The target is a tail assembly chaperone from Caudoviricetes.

Target sequence: MTIPQPERETMTSTLIENINTEKQLALETLIEAKRLIVEKGWTKMSLIAPNGCMCALGGIVSATTGITTYEDLIREFGSSYGIFVRDNEYTDEAAIAAVDALRSVVATEHLDGDGDFRDIYRFNDTQPSEEPVLALFDRAIANLTKDA

Starting minibinder sequence: MSKHHHDPNRHYSKGERREAKELAYRLAEKYGIVDPDRIDDYIGEGTDAEARNAADTFVDRNEGDPYADELKKLLL

Co-folded model of the target and the binder:
Amino acid sequence: MTIPQPERETMTSTLIENINTEKQLALETLIEAKRLIVEKGWTKMSLIAPNGCMCALGGIVSATTGITTYEDLIREFGSSYGIFVRDNEYTDEAAIAAVDALRSVVATEHLDGDGDFRDIYRFNDTQPSEEPVLALFDRAIANLTKDA
Amino acid sequence: MSKHHHDPNRHYSKGERREAKELAYRLAEKYGIVDPDRIDDYIGEGTDAEARNAADTFVDRNEGDPYADELKKLLL
Repeated sequence: MTIPQPERETMTSTLIENINTEKQLALETLIEAKRLIVEKGWTKMSLIAPNGCMCALGGIVSATTGITTYEDLIREFGSSYGIFVRDNEYTDEAAIAAVDALRSVVATEHLDGDGDFRDIYRFNDTQPSEEPVLALFDRAIANLTKDA
Repeated sequence: MSKHHHDPNRHYSKGERREAKELAYRLAEKYGIVDPDRIDDYIGEGTDAEARNAADTFVDRNEGDPYADELKKLLL
């Protein structure tokens, strides 16, 4: 009597589906965030400047929440970075997935061993212009689609 | 358009850093931006060069503002 092993294959398929869902969230978020930064303009030292320009994280915030001003972000969430923090009332899985995707392709000199979203704004704020920031998005997007 | 003179090797005391953080917070609040993580990371806990760079950015972005003028005098 042979014992089928559908449970092992089902568990493997479920894990692959979860990984693909996380990658899809990151991919959709990064594409929209890049589009917003190109449309609104790039800034450093803030998520969203009063003139509407966005840093890398600001683009992700706007992509996941639809919020396009810093004032509205604070009004809605009470903090700047709550969507990027796990186990938080405002945790956003798409925002975290997008940050993780950027961190996977950012140069190691910008990574802290216990780092998170802060690694991305440190990278953003040391760049001379928007082009290296947009290139980071492109590298993350390419990396995600390479495995699709 | 006159540039100030500053010492790129200047070291900042804890008191100077505390005062600069306060100026940066007030400047950020005045323009509707509160980003304590970056102010803390660069001006509070960063190297002298990181604090100077952050201050330079805030001053350049807000030329003419009294808080920016004070921050310039303090760190730049």

All structures and binding effects described here are computed predictions, not measurements.

Is binding to the target worse or better with I33V and R38I? It is predicted to be worse, so the starting sequence remains the working design. Arg38, in the binder's second helix, lies against target Met45, Ser46 and Tyr121, hydrogen-bonds to Tyr81 and forms a salt bridge with Asp125. Isoleucine still packs there but makes neither polar link.

In the preceding binder loop, Val33 trades Ile33's packing against target Ser46, Pro50 and Tyr70 for a backbone hydrogen bond to Ser46. Binder Asp35 also loses its hydrogen bond to target Tyr81. The missing polar links may explain the drop, though either substitution could contribute.

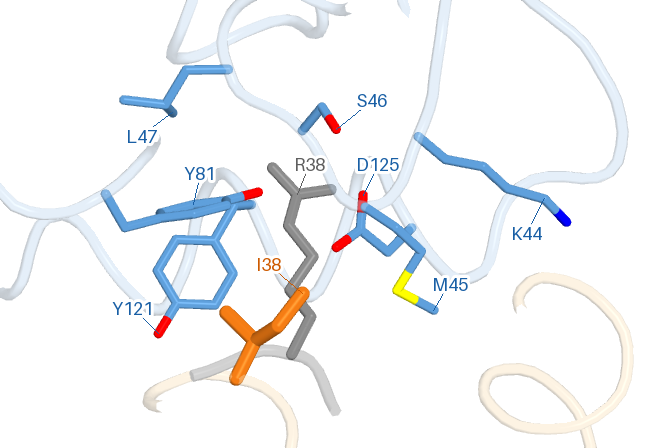
R38I is shown with the old side chain in gray, the new one in orange, and target residues including Met45, Tyr81, Tyr121 and Asp125 in blue. Each close-up shows one of several predicted models, with close polar atoms joined by dashes; some don't hold up in repeat predictions, and the text doesn't count them.

In which direction do R38H and G46I shift affinity? Predicted affinity falls sharply, and neither is kept. The complex cannot be modelled with confidence. Histidine is shorter than arginine and mostly uncharged, so it probably cannot maintain the salt bridge to target Asp125. Binder Gly46 has no stable target contact, but replacing it could strain its loop.

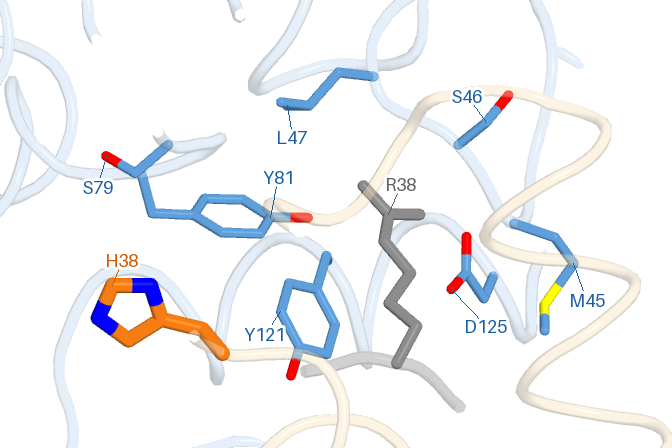
R38H is overlaid on the working design's pose, near target Met45, Tyr81, Tyr121 and Asp125.

Do D37A and R38M improve or worsen binding? They greatly worsen predicted binding and are set aside. In the working design, Asp37 of the second helix rests against target Tyr81, pairs with Arg118 and makes a backbone hydrogen bond to Tyr121. The new design has no reliable pose, perhaps because two neighbouring side chains lose the charges needed for their salt bridges.

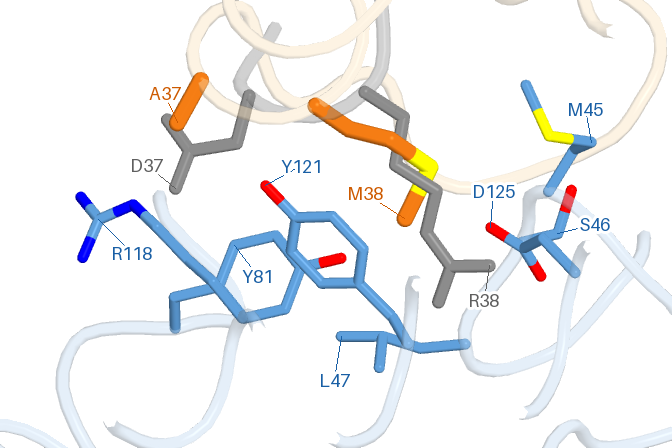
D37A and R38M appear with target Tyr81, Arg118, Tyr121 and Asp125.

Do V34S and R38K hurt binding? Yes, predicted binding suffers badly, and the working design stands. No dependable placement emerges. Lysine keeps the positive charge but lacks arginine's flat, branched tip, which may be needed to engage target Tyr81 and Asp125 together. Binder Val34 bonds to target Tyr70 through backbone, which serine could also do, although it might change the loop's shape.

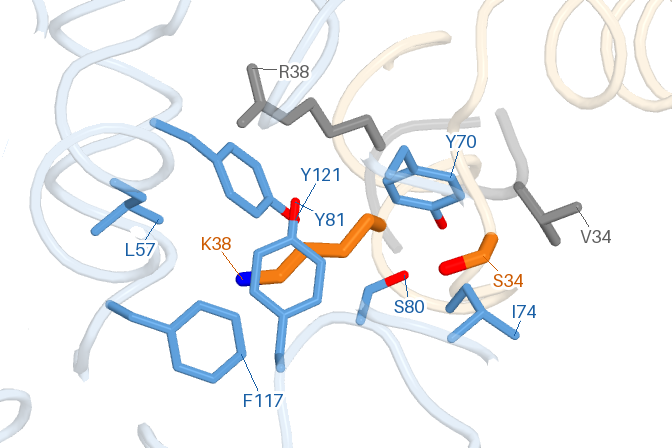
V34S and R38K are laid onto the working design's pose beside target Tyr70, Tyr81, Phe117 and Tyr121.

Is it true that the design with R38Y and A54W binds more poorly than the working design? Yes, it is predicted to bind far more poorly and is dropped. Its position on the target is uncertain. Tyrosine cannot supply the charge that pairs with target Asp125. Ala54, in the binder's third helix, only grazes target Met45, and a tryptophan there may be too bulky.

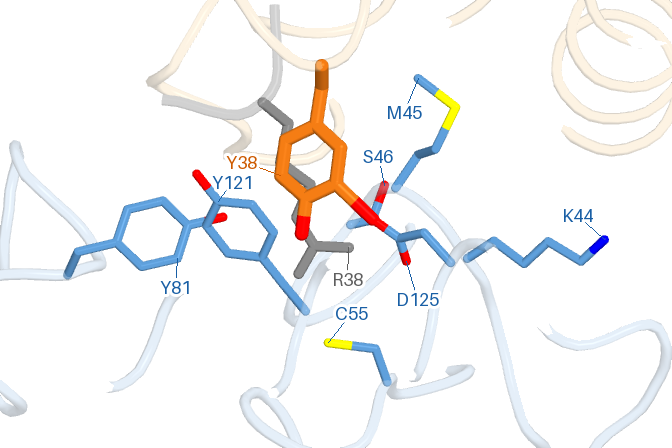
R38Y is shown among target Met45, Ser46, Tyr81, Tyr121 and Asp125.

Are D35L and R38L favourable for binding? No, they are computed to be strongly unfavourable, and neither is carried forward. Binder Asp35 and Arg38 both hydrogen-bond to target Tyr81 in the working design. Leucine side chains cannot do this, which is a plausible cause, but there is no trustworthy pose to confirm it.

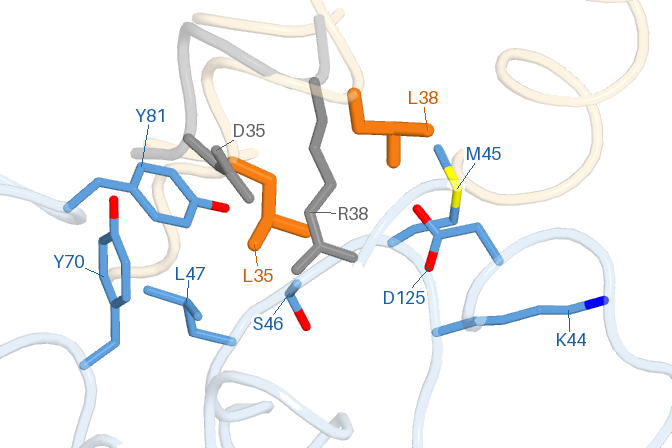
D35L and R38L are superimposed on the working design's pose, with target Met45, Ser46, Tyr81 and Asp125.

Is binding worse or better with I33A and D35G? Neither: predicted binding is about the same, and the working design is retained. Binder Ala33 still touches target Tyr70 but gives up Ser46 and Pro50, while Gly35 merely brushes target Ser79 and Tyr81. Binder Asp37 stops packing against Tyr81, and Arg38 gains a backbone hydrogen bond to target Tyr121. This suggests that the loop can tolerate smaller side chains while Arg38 stays engaged.

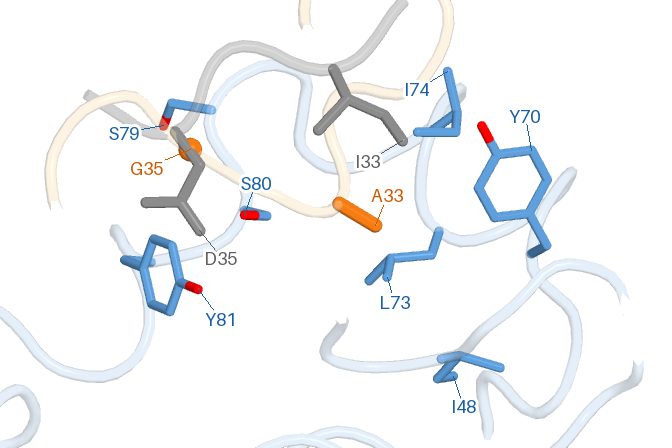
I33A and D35G are shown near target Tyr70, Ser79 and Tyr81, with the old binder laid onto the new pose.

Which way do R38H and R61W move affinity? Expected affinity drops steeply, so both are discarded. Arg61, in the binder's third helix, ordinarily hydrogen-bonds to the backbone of target Lys44. With both arginines replaced, the binding arrangement is unresolved. Histidine at position 38 again accompanies a large loss, though the tryptophan's share cannot be separated.

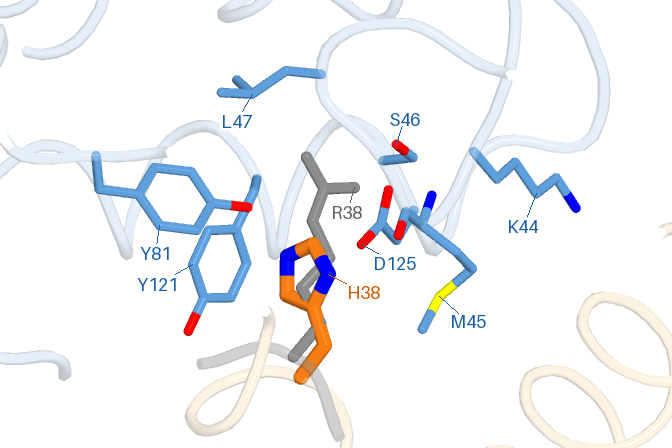
R38H appears beside target Lys44, Met45, Tyr81, Tyr121 and Asp125.

Can you tell whether V34R and R38M improve or worsen binding? They worsen it greatly in the prediction, leaving the working design unchanged. The new contacts are too uncertain to read. Methionine is long and flexible but offers no charge to target Asp125, so reach alone seems insufficient. A large, charged arginine at binder position 34 may also disturb the loop.

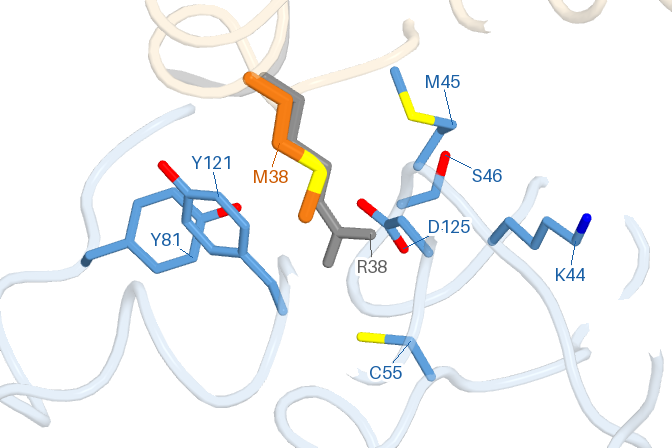
R38M is drawn with target Met45, Ser46, Tyr81, Tyr121 and Asp125.

Do Y31L and D35F hurt binding? Yes, the modelled loss is large, and they are not kept. This design lacks a reliable pose even with Arg38 intact. Tyr31, in the binder's first helix, only skims target Pro50, whereas binder Asp35 packs against and bonds to target Tyr81. Since glycine is tolerated at position 35 alongside I33A, phenylalanine's bulk is a likelier problem than the missing bond. An effect of Y31L remains possible.

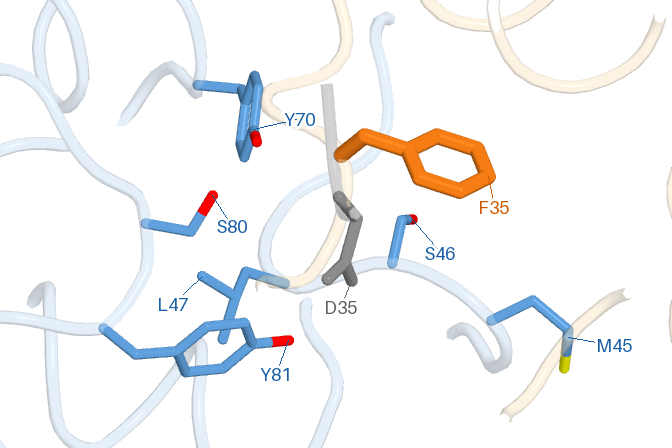
D35F is overlaid on the working design's pose among target Met45, Ser46, Tyr70 and Tyr81.

Would you agree that Y31F and R38E give poorer binding than the working design? Yes, predicted binding is poorer, and the pair is set aside. The binder adopts a different pose, in which Phe31 has no lasting target contact and Glu38 packs only against target Met45. A negative charge at position 38 would be expected to repel target Asp125, which may explain the shift. The contacts do not explain why this charge reversal fares less badly than the design with lysine there.

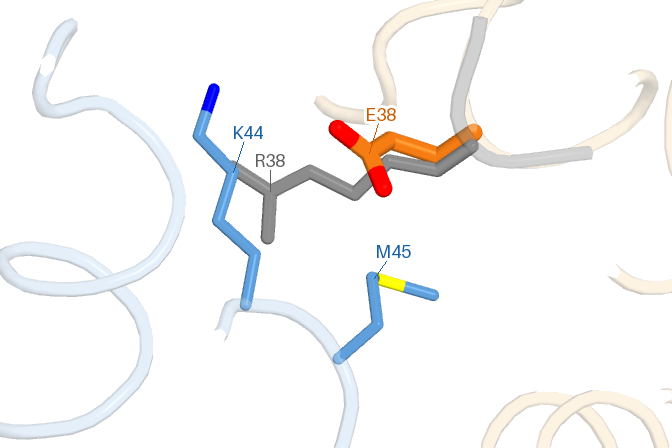
R38E is shown with target Lys44 and Met45, with the old binder superimposed on the new pose.

Would D35H and R38K be a favourable change? No, the prediction is strongly unfavourable, and the working design stays. The binder cannot be placed with any certainty. Both side chains that hydrogen-bond to target Tyr81 are altered. Lysine again appears to be a poor stand-in for arginine, although a histidine ring at position 35 could also crowd the loop.

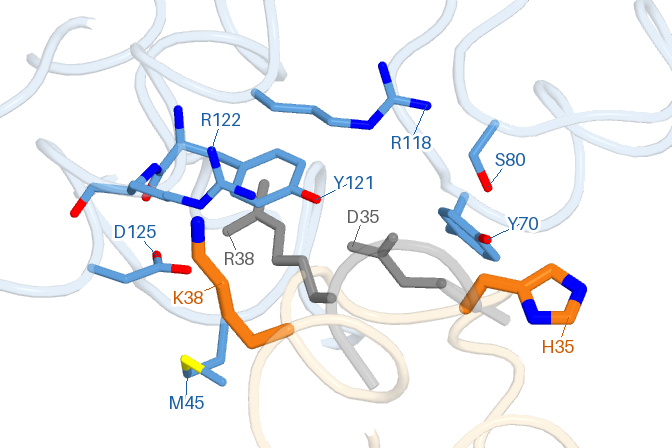
D35H and R38K are laid onto the working design's pose, with target Met45, Tyr70, Tyr121 and Asp125.

Is binding worse or better with I33N and D37I? It is predicted to be far better, and this becomes the working design. Binder Ile37 gives up aspartate's links to target Arg118 and Tyr121 and nestles against Tyr81 and Phe117. These aromatic rings plausibly suit a hydrophobic side chain better than a charged one.

Binder Asn33 makes only glancing contact with target Lys44, Met45, Ser46 and Pro50. Nearby, binder Asp35 gains a backbone-to-backbone hydrogen bond with target Met45 and packs against Ser46. The gain could come from the hydrophobic contact, the new loop contacts or both.

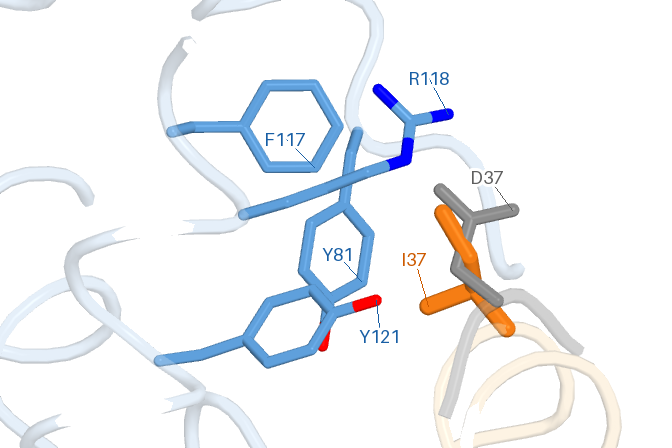
D37I is shown with target Tyr81, Phe117, Arg118 and Tyr121.

In which direction do T57I and Y67D shift affinity? Predicted affinity rises, and both join the working design. In the binder's third helix, Thr57 touches target Met45, while Ile57 lies against both Lys44 and Met45. The larger nonpolar side chain probably covers this target loop better. Position 67, in the binder's fourth helix, has no stable target contact before or after, so the contacts reveal no role for it.

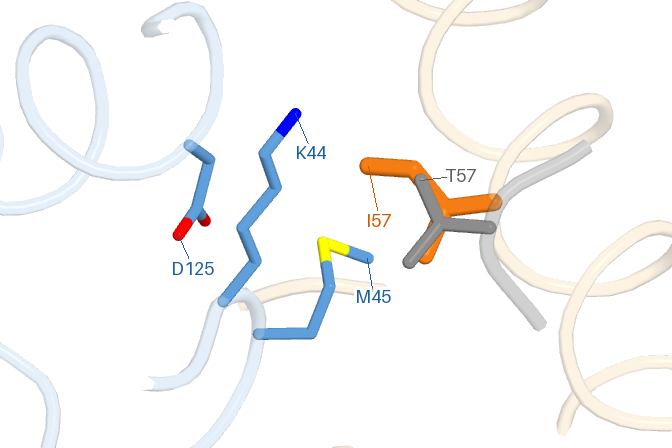
T57I appears beside target Lys44, Met45 and Asp125.

Do I37M and R38D improve or worsen binding? They severely worsen computed binding, so Ile37 and Arg38 stay. No convincing pose is found. Aspartate at position 38 would put a short, negative side chain where arginine pairs with target Asp125. Methionine at position 37 remains hydrophobic but may fit target Tyr81 and Phe117 differently.

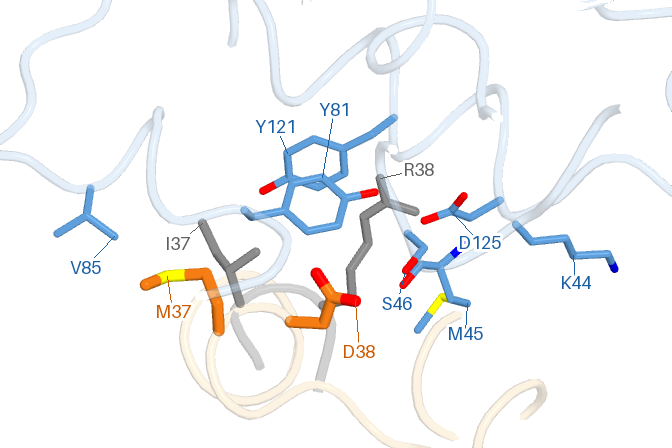
I37M and R38D are drawn among target Met45, Tyr81, Val85, Tyr121 and Asp125.

Do F58I and R61D hurt binding? No, they are predicted to help, and both enter the working design. In the binder's third helix, Phe58 has no consistent target contact, whereas Ile58 packs against target Met45. Binder Asp61 loses arginine's hydrogen bonds to target Thr43 and the Lys44 backbone and makes no stable replacement. The added packing may outweigh that loss, though neither substitution is tested alone.

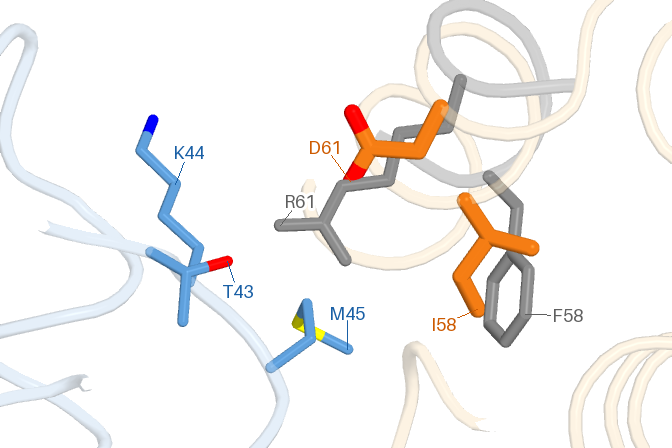
F58I and R61D are shown with target Thr43, Lys44 and Met45.

The best design overall carries I33N, D37I, T57I, F58I, R61D and Y67D. It is predicted to bind far better than the starting design, and its interface is modelled with confidence.

Final sequence: MSKHHHDPNRHYSKGERREAKELAYRLAEKYGNVDPIRIDDYIGEGTDAEARNAADIIVDDNEGDPDADELKKLLL

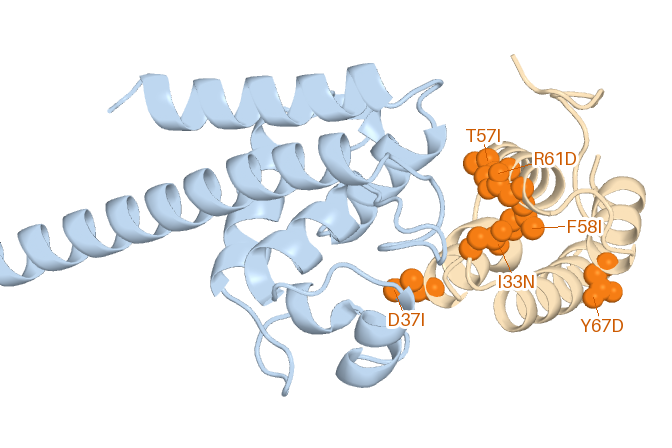
The whole final complex is shown with the target in pale blue, the binder in pale orange, and side chains that differ from the start as orange spheres.

For this target, the predictions favour arginine at binder position 38, where it packs against target Met45, Ser46 and Tyr121, hydrogen-bonds to Tyr81 and pairs with Asp125. Every design that replaces it fares worse, although each also carries a second substitution. Further along that helix, the best design keeps an acidic Asp41 against target Tyr121 and Arg122. It also keeps Tyr42, which combines aromatic packing with hydrogen bonds to target Asp125 and the Tyr121 backbone, while binder Asn53 bonds to the Asp125 backbone. These three positions are not varied, so their value is inferred from contacts alone.

Around this polar centre, the predictions favour branched hydrophobic side chains: binder Ile37 against target Tyr81 and Phe117, Ile57 against Lys44 and Met45, and Ile58 against Met45. The original salt bridge at binder position 37 and the hydrogen bonds at position 61 appear dispensable. Binder position 35 seems to need a small residue, and its aspartate in the best design hydrogen-bonds to target Tyr81 and the backbones of Met45 and Leu47. The predictions argue against leucine or ring-bearing side chains there, and against replacing Arg38, even with lysine.